The target is the DUF3572 domain-containing protein from Pseudorhodoplanes sp.

Target sequence: MLLGDLIARFDDAAVATETLMSLQDIALTNQVREAAARQDLTPGELASMAVRMFADTASDEEWVTAIGQMARTPEPGLELLRRSLIWMLAPHPAGCA

Starting minibinder sequence: PSEFERTVEALSPRSKRIVERIKRRYGGRLSDKTLLGIAEVIAANDDNPEALAFIVDAVEAMA

Predicted structure:
């Protein structure tokens, strides 16, 4: 599957919701629910936005790191979503302006 | 030699050809630091052809 196709799948909030439920990371999932509620979004809509923002704003170096992690997993969509959410929600944007 | 050159020297011949092609095609669009990162990711997956194919496709989408 091409990376561009993978990113585009997350434009569908239903796909983003299913992927979010598959993360098995309760702390991250709760952070997403809380952040989504604050922004008047569903968790799936927030997840979709996180992937879009990562795709549009992440540095080439962050992308290379993400590509490497995705290459080592049978579920690259989960890894992309996890990294995008951590990127958006966490206070540690290493290497960003 | 540079970190990039050391990384490339350690690769299998197939992976080395992949990295050299990426550098030739995309070296003008990607920073040297990004090229080193790509070479390191390829090196970490040198034994996995499916991972290498994914990495190549993803780099092309990124560039």
């Amino acid at each position: 599957m091409l990376l561009g196709d993978l990113i585009a799948r997350f434009d569908d909030a239903a796909v983003a919701t299913e992927t979010l439920m598959s993360l098995q990371d309760i702390a991250l999932t709760n952070q997403v629910r809380e952040a989504a509620a604050r922004q008047d979004l569903t968790p799936g809509e927030l997840a979709s936005m996180a992937v879009r923002m990562f795709a549009d704003t992440a540095s080439d170096e962050e992308w290379v790191t993400a590509i490497g992690q995705m290459a080592r997993t049978p579920e690259p969509g989960l890894e992309l979503l996890r990294r995008s959410l951590i990127w958006m929600l966490a206070p540690h944007p290493a290497g960003c302006a | 030699p540079s970190e990039f050159e050391r990384t490339v020297e350690a690769l299998s011949p197939r992976s080395k050809r992949i990295v050299e092609r990426i550098k030739r095609r995309y070296g003008g669009r990607l920073s040297d630091k990004t090229l080193l990162g790509i070479a390191e990711v390829i090196a970490a997956n040198d034994d996995n052809p499916e991972a290498l194919a994914f990495i190549v496709d993803a780099v092309e989408a990124m560039a």

No experiment stands behind these structures or binding outcomes; all are predictions.

The first variant makes F54Y in the starting design, our initial template. According to the structural model, it greatly decreases binding. F54, on binder helix 4, rests against target M70 and A71, whereas the tyrosine variant cannot be placed reliably. The added hydroxyl may be costly to bury on this nonpolar surface. We keep F54.

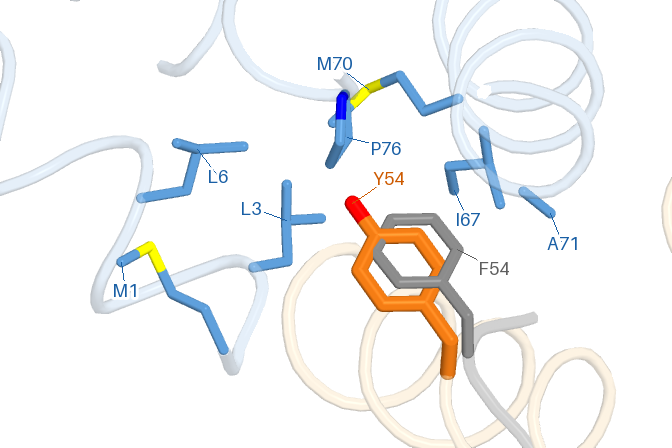
F54Y near target I67, M70 and A71, with the old side chain gray, the new one orange and target residues blue. Only one of the repeated predictions is pictured each time, with dashes for its possible hydrogen bonds; the text goes by what most predictions agree on, which may be fewer bonds.

For A58E, also on helix 4, the model reports severely impaired binding. The alanine lies against target L3 and I67, and with glutamate no dependable complex emerges. A larger, charged side chain probably fits poorly between two hydrocarbon groups, and the template is unchanged.

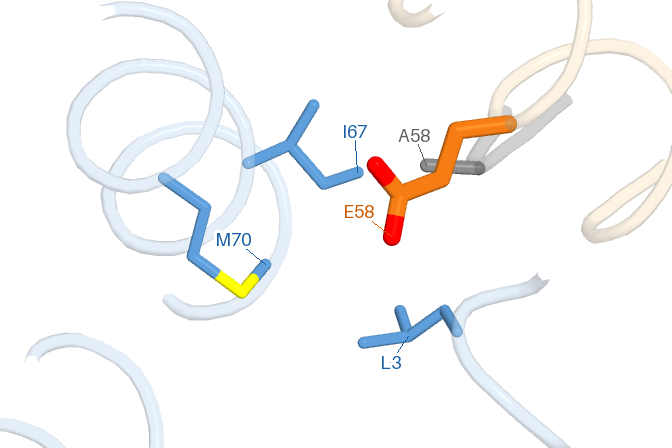
A58E with target L3, I67 and M70.

Swap in L30F and A51G together and we get a stronger predicted binder. In a binder loop, L30 only grazes target D60, while the broader F30 settles against it. On helix 4, G51 gives up most of the alanine's contact with target A71. Elsewhere, binder N48 gains a hydrogen bond to the backbone of target A71, and binder M62 trades target V64 for I67. We cannot credit either substitution alone, and both enter the template.

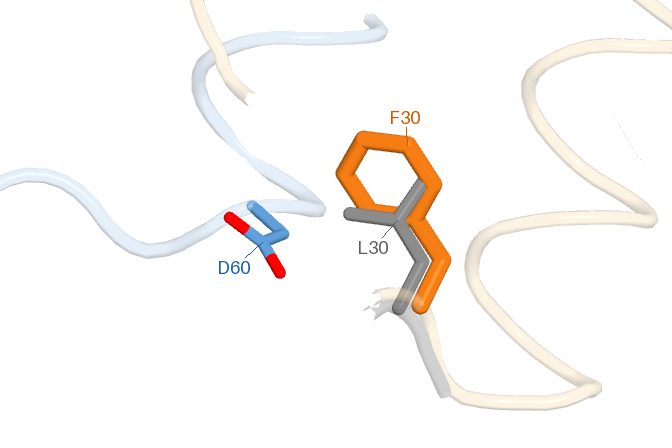
L30F beside target D60.

According to the model, A58D sharply decreases binding. It puts a carboxylate where a methyl group meets target L3 and I67, and the binder's placement becomes uncertain. Aspartate is shorter than glutamate yet fares similarly, suggesting that this spot disfavors charge, extra bulk or both.

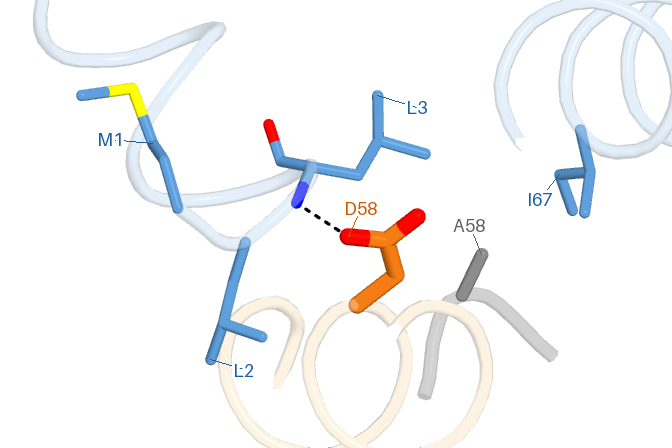
A58D with target L2, L3 and I67.

For F54Y on the current template, the model reports impaired binding. Here F54 touches target I67, M70 and A71, and tyrosine keeps only the last two. The hydroxyl may shift the ring away from I67. Both backgrounds thus favor phenylalanine over tyrosine.

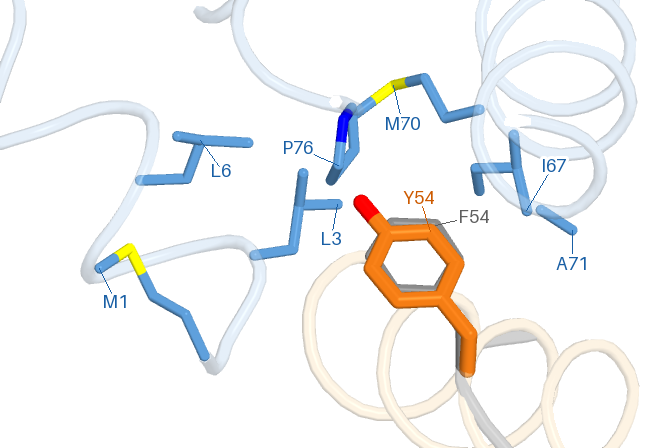
F54Y among target I67, M70, A71 and P76.

Swap in A44E on helix 3 and the binder is predicted to bind much like the template. A44 hydrogen-bonds through its backbone to target R72, while glutamate forms a salt bridge with that arginine. Surface charge pairs often gain little because water already solvates both partners well, which may apply here. We retain A44.

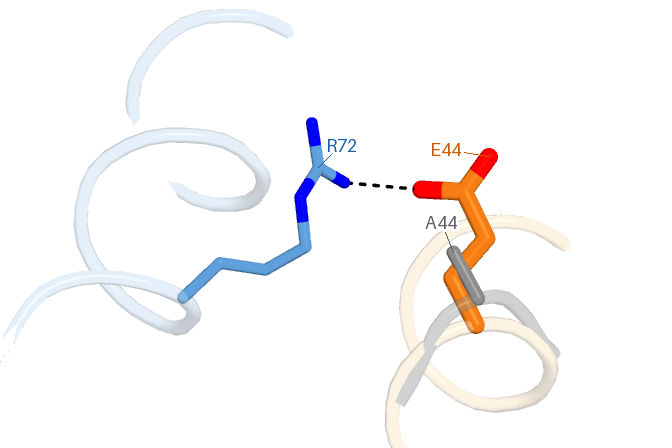
A44E beside target R72.

According to the structural model, combining F54H and A58I greatly decreases binding. In the template, these positions together cover target L3, I67, M70 and A71; the variant has no trustworthy bound arrangement. Histidine is more polar than phenylalanine, and isoleucine is much bulkier than alanine. Either could disturb the packing, and neither is kept.

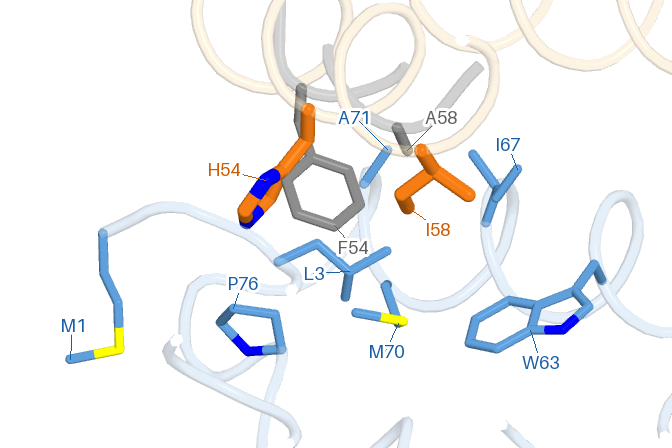
F54H and A58I with target L3, I67, M70 and A71.

For I38L with A44Y, the model reports essentially unaltered binding. On helix 3, leucine meets target V64 just as isoleucine does. Y44 preserves the backbone hydrogen bond to target R72 and also leans against that residue. The added contact brings no evident benefit in this pairing, so the template stands.

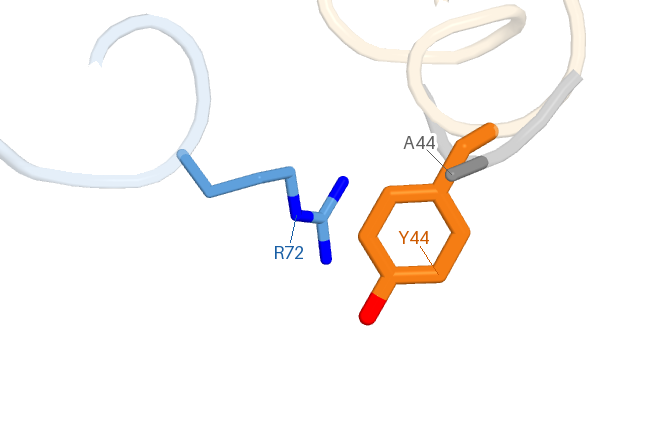
A44Y beside target R72.

Swap in V41A and F54L and we get a weaker predicted binder. V41, on helix 3, contacts target V64 and G68, but alanine only brushes G68. L54 holds target M70 and A71 while losing I67. Binder M62 also loses target I67, although binder N45 gains target A71. Shrinking two hydrophobic side chains plausibly loosens the interface, but this variant cannot apportion the loss. Both are discarded.

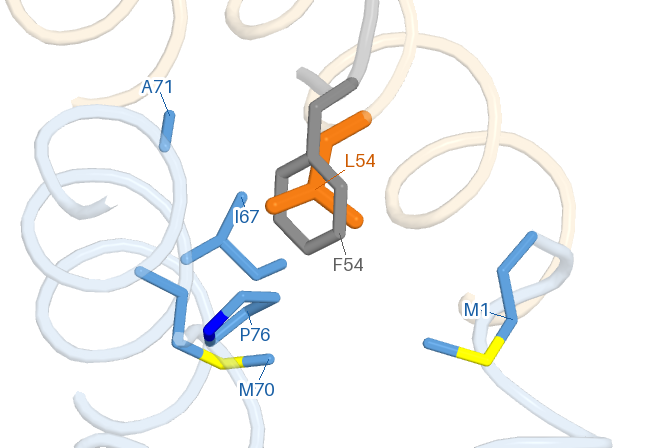
F54L with target I67, M70 and A71.

According to the model, N45S leaves binding about the same. On helix 3, N45 makes only glancing contact with target G68, A71 and R72, and serine skims the last two. The hydrogen bond from binder N48 to target A71 disappears, suggesting that it is dispensable. N45 stays.

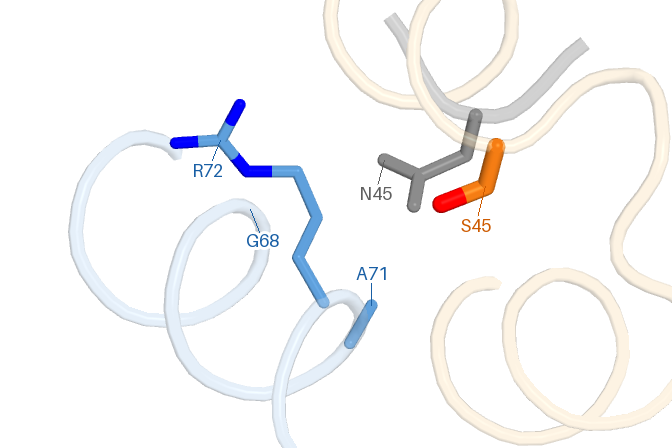
N45S near target G68, A71 and R72.

For I55V on helix 4, the model reports little change in binding. Isoleucine reaches target I67 and A71, while valine, one carbon smaller, reaches only I67. A branched hydrophobic group of either size seems adequate, and the template keeps I55.

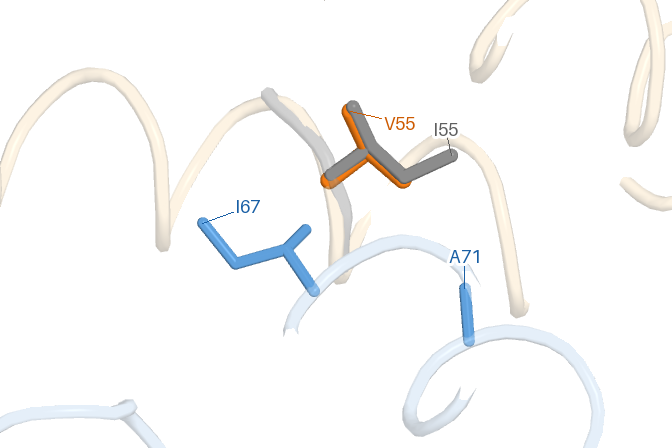
I55V with target I67 and A71.

Swap in A61F and the binder is predicted to bind more strongly. A61, near the end of helix 4, has no consistent contact with the target. Phenylalanine reaches target L3, G4, I7 and W63, although binder A58 loses its contact with L3. The ring probably buries a hydrophobic patch that alanine leaves uncovered, with the target's glycine allowing a close approach. F61 joins the template.

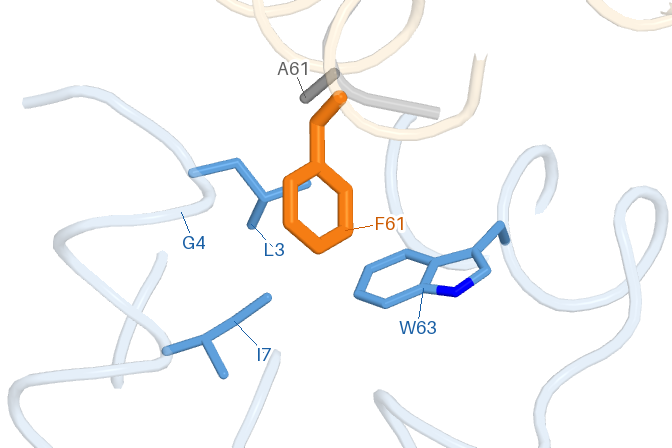
A61F among target L3, G4, I7 and W63.

According to the structural model, V41L leaves binding largely unaffected. In this template valine contacts only target G68, and leucine adds V64 and I67. Meanwhile binder I55 loses target I67, so the packing may simply be redistributed. We keep V41.

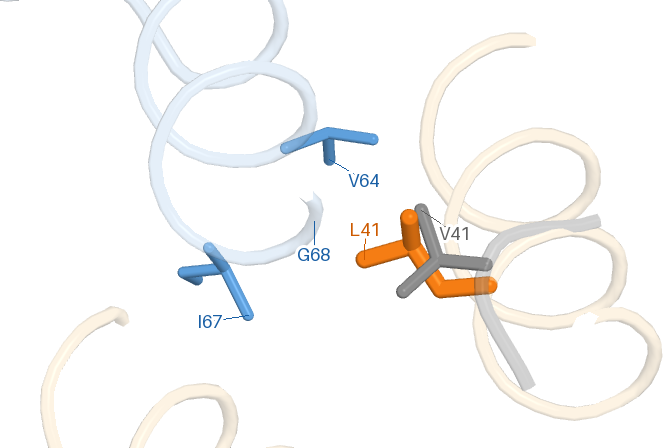
V41L with target V64, I67 and G68.

For D57Y on helix 4, the model reports impaired binding. Aspartate lies against target L2 and hydrogen-bonds to the backbone of target L3. Tyrosine retains the L2 contact but loses the bond, and binder F61 loses target W63. The short carboxylate may anchor this end of the helix in a way that a long aromatic group cannot. D57 remains.

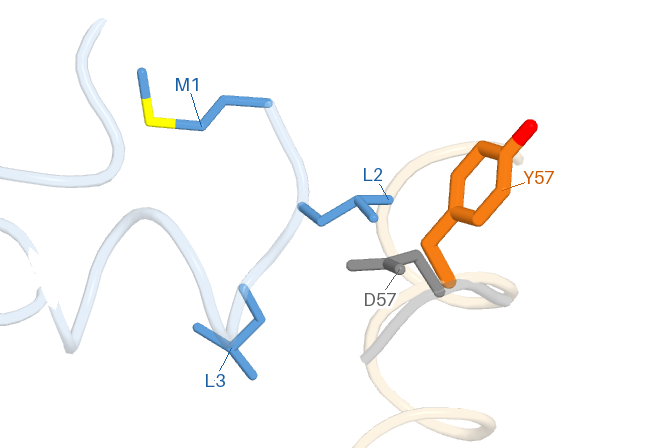
D57Y near target M1, L2 and L3.

Swap in F54L alone and predicted binding roughly matches the template. F54 now contacts target I67, M70, A71 and P76, whereas leucine keeps M70 and P76. Binder I55 and M62 lose target I67, binder K33 loses its packing against target E61, and binder D57 gains packing against target L3. These contacts do not explain the even outcome. It hints that V41A caused the earlier pair's loss, though the templates differ. F54 is retained.

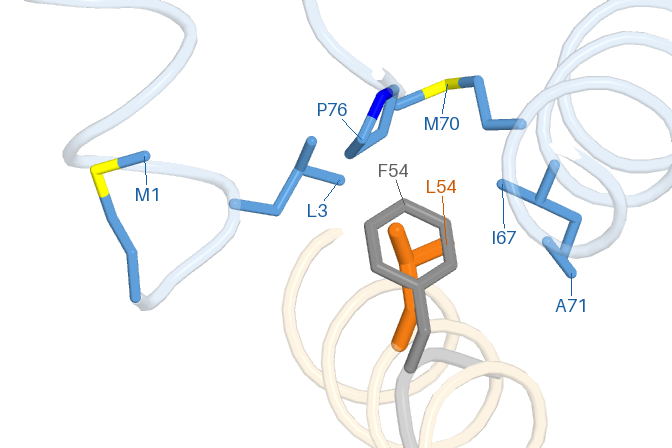
F54L among target I67, M70, A71 and P76.

According to the model, P1Q increases binding. Neither proline nor glutamine at the binder's N-terminus makes lasting contact with the target, so the interface offers no explanation. Q1 enters the template.

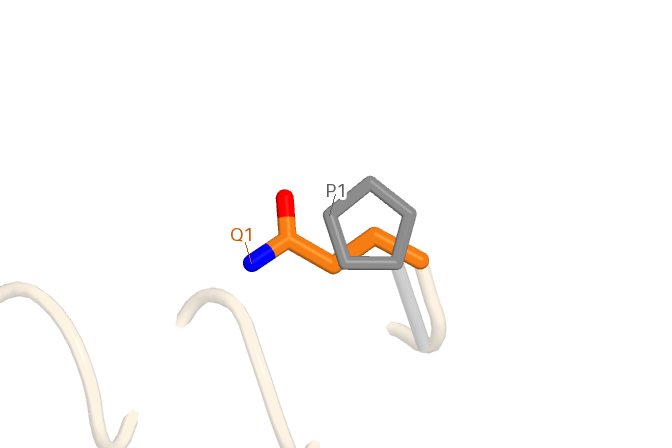
P1Q, with no target residue close enough to draw.

For V41Y, the model reports severely impaired binding. Valine sits against target G68; tyrosine touches V64 and T65 as well, and binder I38 gains contact with target V64. The extra contacts alone do not account for the loss. Since leucine is tolerated, the larger, rigid ring may crowd the facing helices or bury its hydroxyl unfavorably. V41 stays.

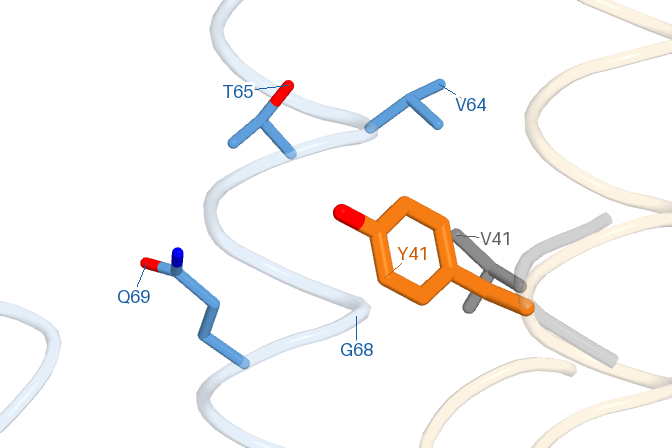
V41Y with target V64, T65, G68 and Q69.

The best design carries P1Q, L30F, A51G and A61F. It is predicted to bind far better than the starting design, and its interface is modelled with confidence.

Final sequence: QSEFERTVEALSPRSKRIVERIKRRYGGRFSDKTLLGIAEVIAANDDNPEGLAFIVDAVEFMA

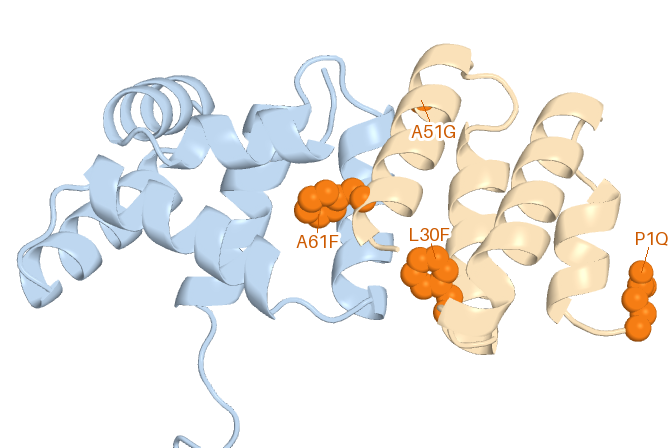
The final complex, with the target pale blue, the binder pale orange and side chains that differ from the start as orange spheres.

For this target, the predictions favor a largely hydrophobic face on binder helix 4. It needs a large nonpolar group such as F61 over target L3, G4, I7 and W63, and a small A58 against target I67. Phenylalanine at binder position 54 covers target I67, M70, A71 and P76, with leucine tolerated in the F61 background. Isoleucine or valine serves at 55, binder M62 completes the packing, and binder D57 supplies a hydrogen bond to the backbone of target L3.

On binder helix 3, the predictions favor valine or leucine at 41, opposite target G68. Binder F30, tested only together with G51, joins T34 against target D60. Binder R29 and K33 form salt bridges with target D60 and E61 respectively, although no variant tests their importance.

The predictions argue against acidic residues at binder position 58, tyrosine at 41, 54 or 57, and the pairs F54H with A58I and V41A with F54L. The substitutions tried at 44 and 45, near target R72, offer no predicted advantage.